Biochemist: The target is a bacterial protein with a transcriptional coactivator p15 (PC4) C-terminal domain: MITARVEILKEVFYPFKENGYTLCFQYCTYCFSNNTQQNGYRFIWRRPDGTLQAARGQARIPSVSVLLELVAKALQEGWGANINELSFEDAEEIETET

The starting design is a 93-residue minibinder: SLLDDLGAIFIVASFMMKGPAGQIYLFIEIIYDEDELESTDEESVIAAAQELAEEIHETLLEKGALTRDVYLRLRFRSNDGDKVPFSTTLTPQ

Predicted starting complex, target first:
């Protein structure tokens, strides 16, 4: 079984006051137990106690408005602008099935 | 909102970079409940996708978030498993 240590490089977030959960959008490095690495983006929930809720790369997003707030923050912070300069290798993550 | 009109159950999204120019891909899958809609034919879903893409484009422009092309790929999926893909490019001004 391959395991991964996740290093969070960048994060933007949206807190929900009614239940104390926070939806996070993160740019991460995944360091796999077989000595390989991938960079990648994920949406992930943070519980009120601050721990992250594992979801195997998918998080339920409650509205387009919340999604766009997070995407806009990421774009305004320049996420993706340096992919060619940072040797970003995670091009295999795009889903092309239609 | 338009997604409320579609009876959206939840949204799954991912954000990927690919391509020779470091192009930004935004993938959004919208799962909707066919029982909540008066019409679920493909033409109606495509029209809703176009309206959603325009709203996304306008919102990102208003927020000053578009400095380069964002390749938007939408996928509408019913709770019965039907899928309607839609793709467009969100260009900066």
């Amino acid at each position: 079984m391959i395991t991964a240590r996740v290093e969070i490089l960048k994060e933007v977030f949206y807190p929900f006051k009614e239940n104390g959960y926070t939806l996070c959008f993160q740019y991460c490095t995944y360091c796999f137990s077989n000595n390989t690495q991938q960079n990648g983006y994920r949406f992930i929930w943070r519980r009120p106690d601050g721990t992250l809720q594992a979801a195997r790369g998918q998080a339920r997003i409650p509205s387009v408005s919340v999604l766009l707030e997070l995407v806009a923050k990421a774009l305004q912070e320049g996420w993706g602008a340096n992919i060619n300069e940072l040797s970003f290798e995670d091009a295999e993550e795009i889903e092309t099935e239609t | 909102s338009l997604l409320d009109d579609l009876g959206a159950i939840f949204i799954v999204a991912s954000f990927m970079m690919k391509g020779p120019a470091g192009q930004i891909y935004l993938f959004i899958e919208i799962i909707y409940d066919e029982d909540e809609l008066e019409s679920t034919d493909e033409e109606s879903v495509i029209a809703a996708a176009q309206e959603l893409a325009e709203e996304i484009h306008e919102t990102l422009l208003e927020k000053g978030a578009l400095t380069r092309d964002v390749y938007l790929r939408l996928r509408f999926r019913s709770n019965d498993g039907d899928k309607v893909p839609f793709s467009t490019t969100l260009t900066p001004q």

What does the site look like?

Structural biologist: The target offers a largely hydrophobic helical face, including V64, L67, L68, V71, A72 and L75, with polar E69 and Q76. Beside it lie the aromatic strand residues F25, Y41 and F43, and loops around Q58 and G80. All structures here are computed, and every effect comes from comparing predicted interfaces, with nothing measured.

Biochemist: What is the expected affinity change for the binder mutant K18L with K63G?

Structural biologist: A decrease, and no reliable pose emerges. Binder K18 had rested on target I94. K63, in the binder's second helix, had formed a salt bridge with target E69, packed on A72 and hydrogen-bonded to Q76 through the backbone. Glycine cannot form the salt bridge and may weaken the helix, though either mutation could be responsible.

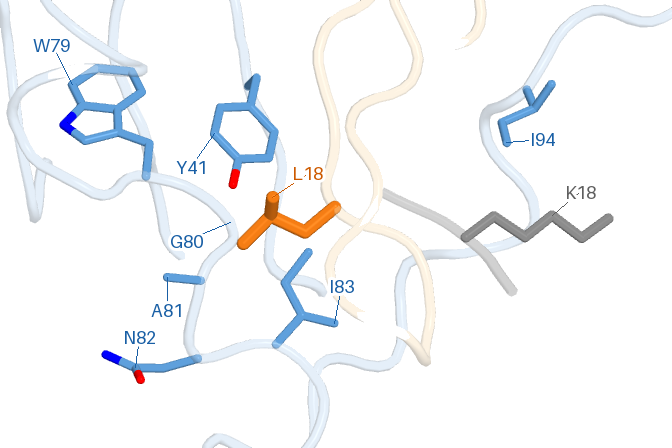
K18L on the earlier pose near target I94, with the old side chain gray, the new one orange and target residues blue. Here and below, any dashes link polar atoms that lie close in one sampled model; a bond that most other predictions lack is treated as absent in the text.

Biochemist: True or false: V12N with R73Q changes predicted binding very little.

Structural biologist: False; it improves, and this becomes the current lead. In the binder's first strand, position 12 trades a graze of target A59 for one of Q58, a plausible partner for an amide. Position 73 gives up a faint touch on target I94, while binder V70 gains target L75. These small changes hardly explain the gain.

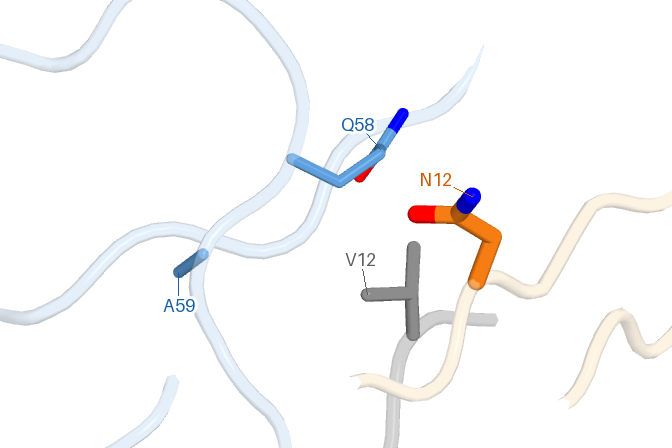
V12N beside target Q58 and A59.

Biochemist: How does F10V with F15Y affect predicted binding strength?

Structural biologist: It decreases. Position 10 still packs on target R60. But F15, in the first strand, had nestled among target F25, Y41, V71, A74 and L75, whereas tyrosine only brushes Y41 and G57 in a shifted pose. The hydroxyl may suit that greasy pocket poorly.

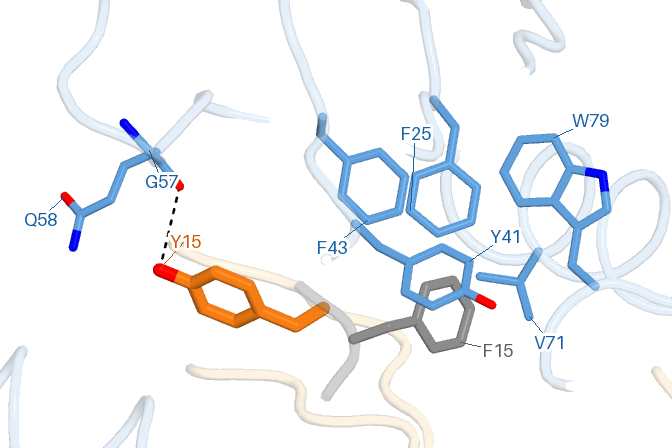
F15Y with target F25, Y41, G57 and V71.

Biochemist: What change should we expect from F15L alone?

Structural biologist: None to speak of in predicted affinity, so the current lead stays. Leucine keeps target F25 and Y41 and adds a backbone hydrogen bond to N84, but loses the helix contacts. A smaller hydrophobe apparently serves here.

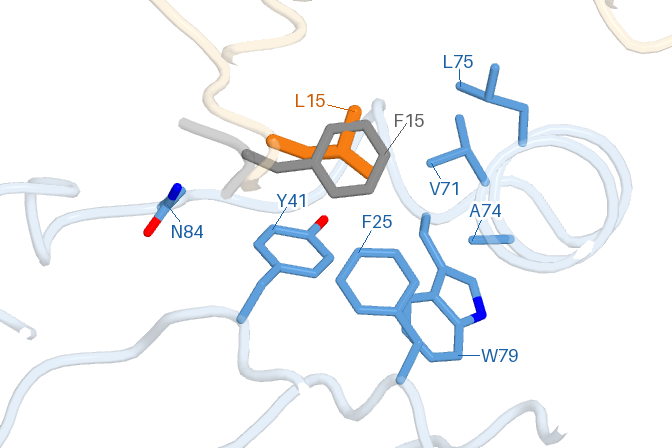
F15L with target F25, Y41, L75 and N84.

Biochemist: Is it true that A13Y with K63S makes little difference?

Structural biologist: No; predicted binding deteriorates sharply, with no dependable pose. Binder A13, in the first strand, had sat against target F43, where tyrosine may be too large. Serine at 63 also cannot reach target E69 as lysine did.

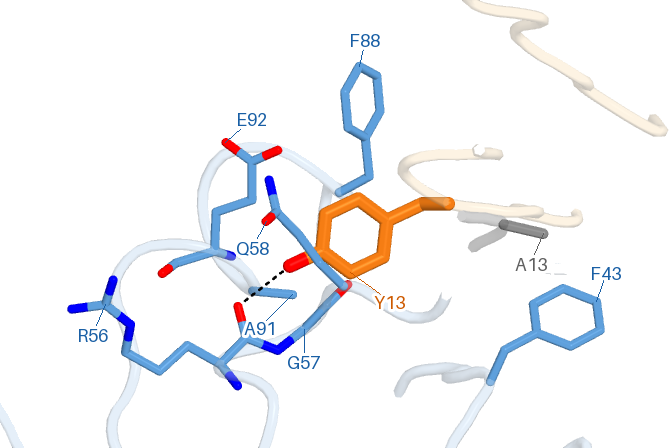
A13Y near target F43, R56 and Q58.

Biochemist: What is the impact of A8H with A65R?

Structural biologist: Modelled binding strength decreases. Binder loop residue 8 loses a light touch on target R60. A65, just past the second helix, had packed on target A72 and L75; arginine lies on A72 and Q76 instead. The pose shifts and binder K63 loses its contacts with target A72 and Q76, so the long side chain may crowd its neighbour.

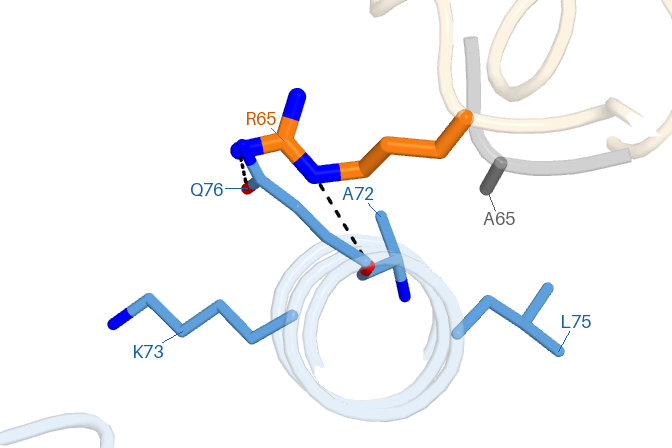
A65R with target A72, L75 and Q76.

Biochemist: What is the expected affinity change for M16Q?

Structural biologist: Essentially none. Neither side chain at this binder loop position holds a steady target contact, which may be why the swap matters little despite a shift in pose.

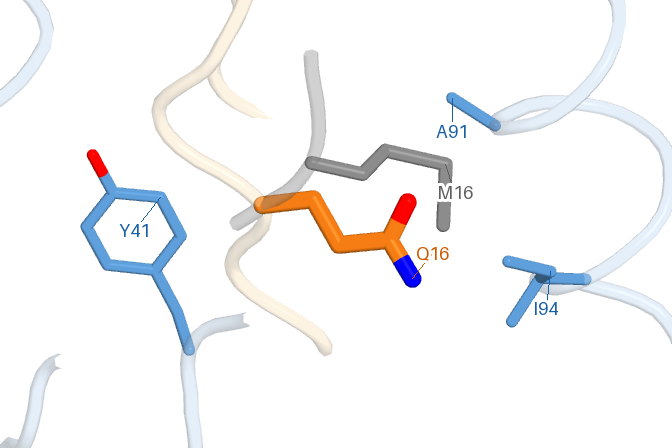
M16Q with target Y41, A91 and I94.

Biochemist: True or false: F15G with L60P leaves predicted binding much as it is.

Structural biologist: False; it deteriorates and the pose moves. Glycine leaves F15's pocket unfilled, just skimming target Y41 and R42. Binder L60 had packed on target A72 and L75, while proline makes no stable contact and probably distorts the second helix. Both could contribute.

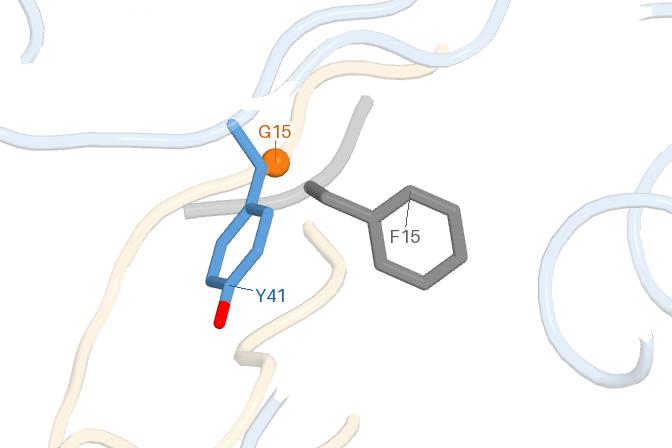
F15G near target Y41, with the old binder laid onto the new pose.

Biochemist: How does L3E with M17F affect binding strength?

Structural biologist: It is predicted to be about the same. Position 3, in the binder's first helix, loses target V64, while loop position 17 keeps target G80 and adds N82. The changes may cancel, or both may be peripheral.

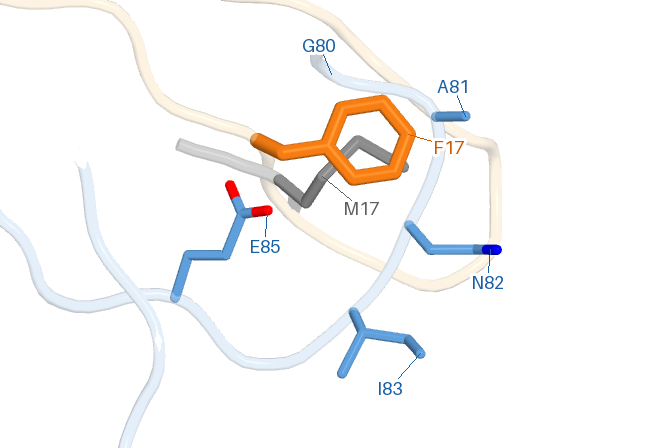
M17F with target G80, A81 and N82.

Biochemist: What do you expect for the affinity of A13L with K63G?

Structural biologist: A large predicted decrease, with no trustworthy pose. Leucine may overfill the space beside target F43, but the lysine that pairs with target E69 is gone too, so the causes cannot be separated.

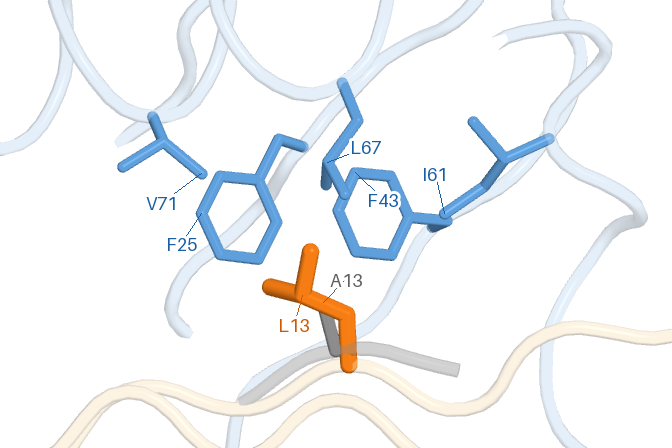
A13L on the earlier pose, near target F25, F43 and L67.

Biochemist: True or false: F15Y with M17H has little effect.

Structural biologist: False; predicted binding worsens. This time tyrosine stays among target F25, Y41, V71 and L75, so it can fit. Histidine moves from target G80 to hydrogen-bond with the A81 backbone. The shifted pose gains salt bridges to target E89 and E92, but puts binder E29 near E92 and separates binder I24 from target L75 and binder L60 from target A72. The new polar contacts seemingly fail to repay those costs.

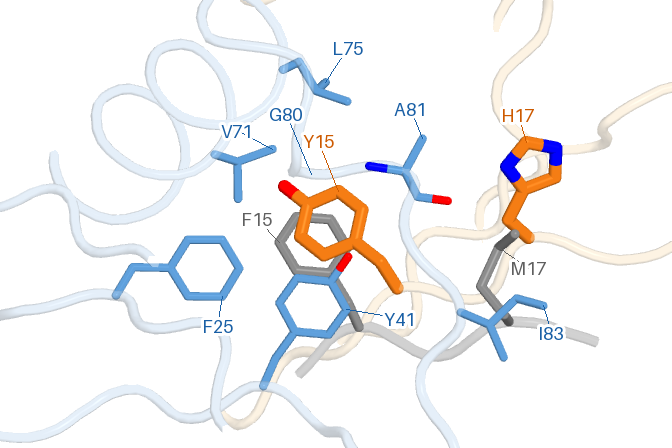
F15Y and M17H with target F25, Y41, L75 and A81.

Biochemist: What impact does P20N have?

Structural biologist: Predicted binding strength is largely unaffected. This binder loop proline only grazed target D90, and asparagine finds no lasting partner. Binder I24 and V70 slip off target L75 at no evident cost.

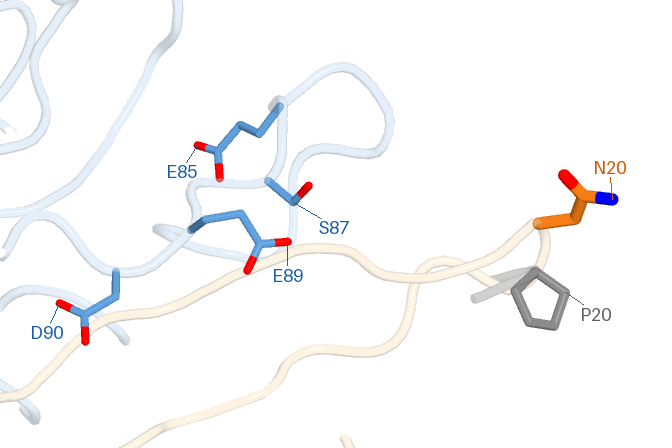
P20N near target E89 and D90.

Biochemist: What is the expected affinity change for F10I with L26Y?

Structural biologist: A steep decrease. Position 10 now scarcely reaches target R60. In the binder's second strand, L26 had packed on target V71; tyrosine takes L75 instead, and binder F15 and I24 both lose that residue as the pose shifts. The bulky ring may be displacing them.

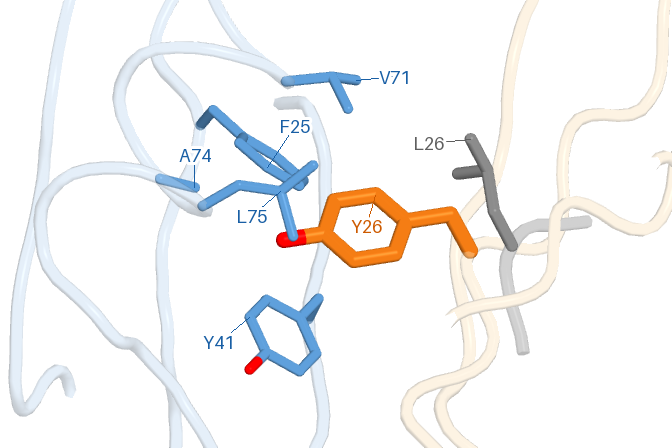
L26Y with target V71, A74 and L75.

Biochemist: Is it true that F15N with I24D barely changes binding?

Structural biologist: No; it is predicted to deteriorate. Asparagine merely brushes target G40 and Y41. Aspartate, in the second strand, keeps target G80 but loses L75, as do binder A65 and V70 in the altered pose. Polar groups probably make poor partners for this hydrophobic patch.

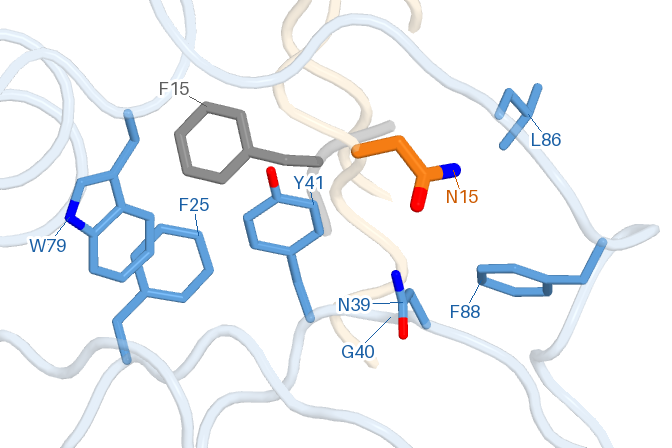
F15N with target F25, G40 and Y41.

Biochemist: How does M16G affect binding strength?

Structural biologist: The predicted strength increases, making this the current lead. Methionine had no steady contact, and glycine only touches target G80 lightly. But the pose shifts, and binder I11, A13 and S14 gain target L67, F25 and Y41, respectively. Since glutamine made little difference here, glycine's flexibility may be what lets the first strand settle in.

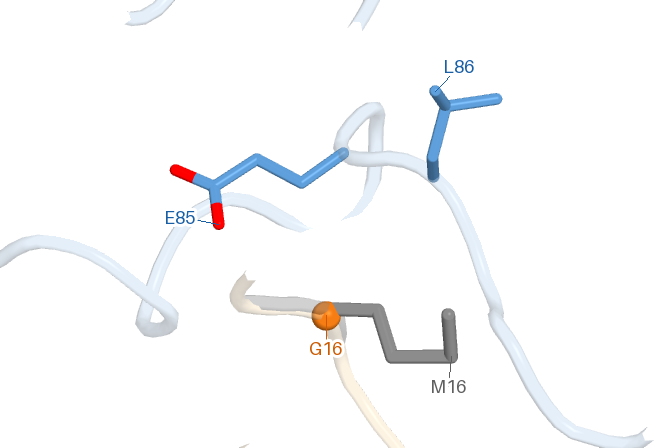
M16G near target E85 and L86, with the old binder laid onto the new pose.

Biochemist: What affinity change is expected for F15N with K63A?

Structural biologist: A large decrease, and the pose becomes uncertain. F15 had been packing on target F25, Y41, A74, L75, W79 and G80, and K63 pairing with target E69. Removing the hydrophobic anchor and the charge together probably leaves too little to position the binder.

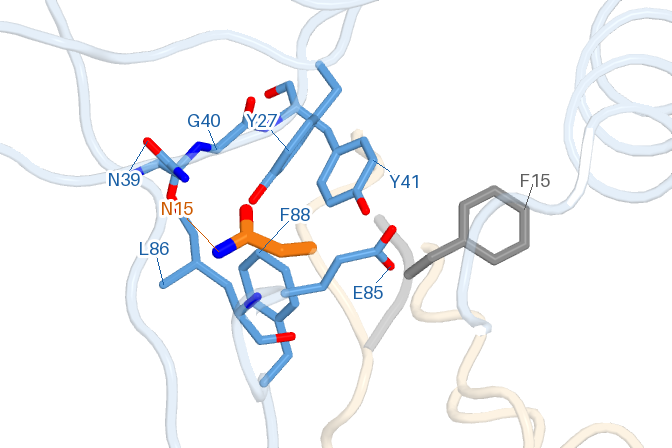
F15N on the earlier pose, near target G40 and Y41.

Biochemist: True or false: A13V with M17P changes little.

Structural biologist: False; predicted binding improves, and this is now the current lead. Valine keeps alanine's partners, target F25 and F43, perhaps filling the space better, and it suits a strand. Proline gives up target A81 but may stiffen the loop. Binder L3 gains target V64, while binder F10 and I28 lose target A59 and L67. Neither mutation can take sole credit.

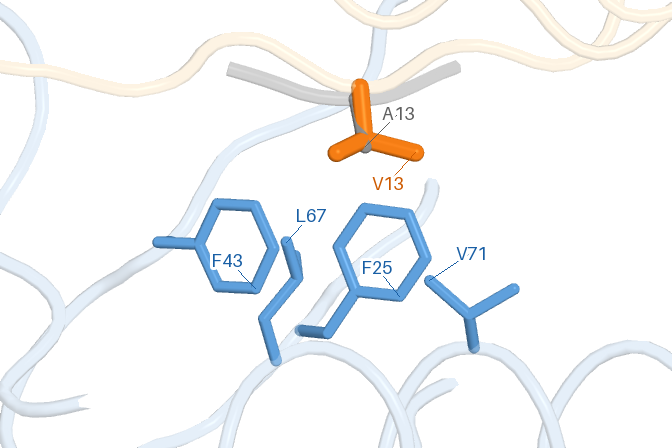
A13V with target F25, F43, L67 and V71.

Biochemist: What is the impact of L26G with L60I?

Structural biologist: Predicted binding strength decreases. Position 26 loses its slight contact with target V71, and glycine may destabilize the strand. Position 60 moves from target A72 and L75 to L68. The shifted pose adds a salt bridge from binder D4 to target R60, but binder N12 loses its hydrogen bond to target Q58, and binder I24 leaves target L75.

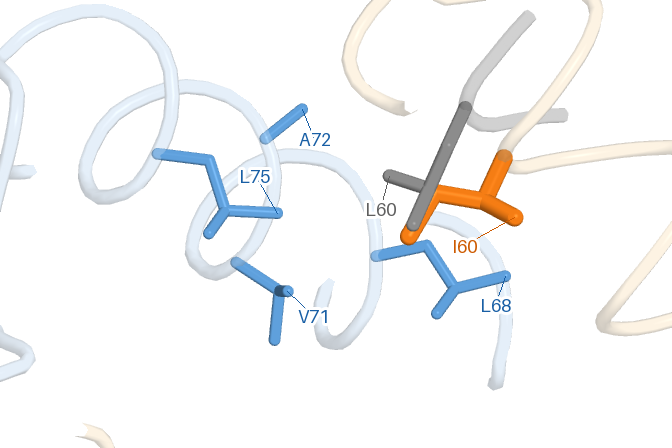
L60I with target L68, A72 and L75.

Biochemist: Which design comes out best overall?

Structural biologist: The one carrying V12N, A13V, M16G, M17P and R73Q. It is predicted to bind far better than the start, with a confidently modelled interface: SLLDDLGAIFINVSFGPKGPAGQIYLFIEIIYDEDELESTDEESVIAAAQELAEEIHETLLEKGALTRDVYLQLRFRSNDGDKVPFSTTLTPQ

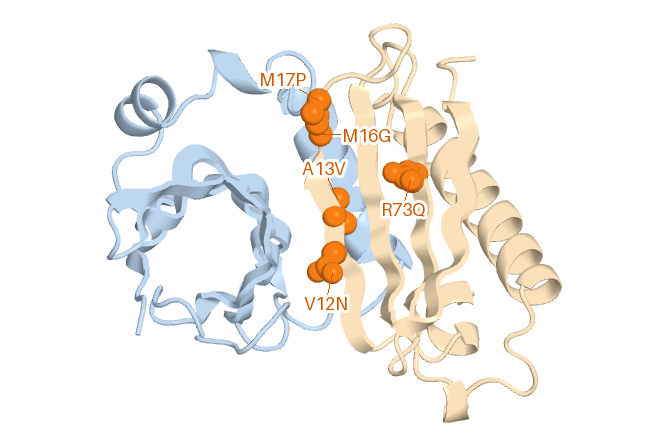
The final complex, with the target pale blue, the binder pale orange and side chains that differ from the start as orange spheres.

Biochemist: So what does this target want from a binder?

Structural biologist: The predictions favor a first strand lying closely along the target: I11 on I61 and L67, an amide at 12 hydrogen-bonding to Q58, and a compact hydrophobe at 13 against F25 and F43. Position 15 needs a hydrophobe, phenylalanine or leucine, against target F25 and Y41, and glycine is favored at 16.

On the target helix, they favor nonpolar packing from binder I56 and T59 on L68, and from binder I24, L60 and a small residue at 65 around L75. Binder K63 supplies the charge opposite target E69. Every mutant replacing it loses a reliable pose, though each carries another mutation too.

They argue against polar residues or glycine at 15, aspartate at 24, proline at 60 and bulky side chains at 13, 26 or 65, although that evidence also comes from paired mutations. Extra salt bridges do not appear to make up for disturbed hydrophobic packing.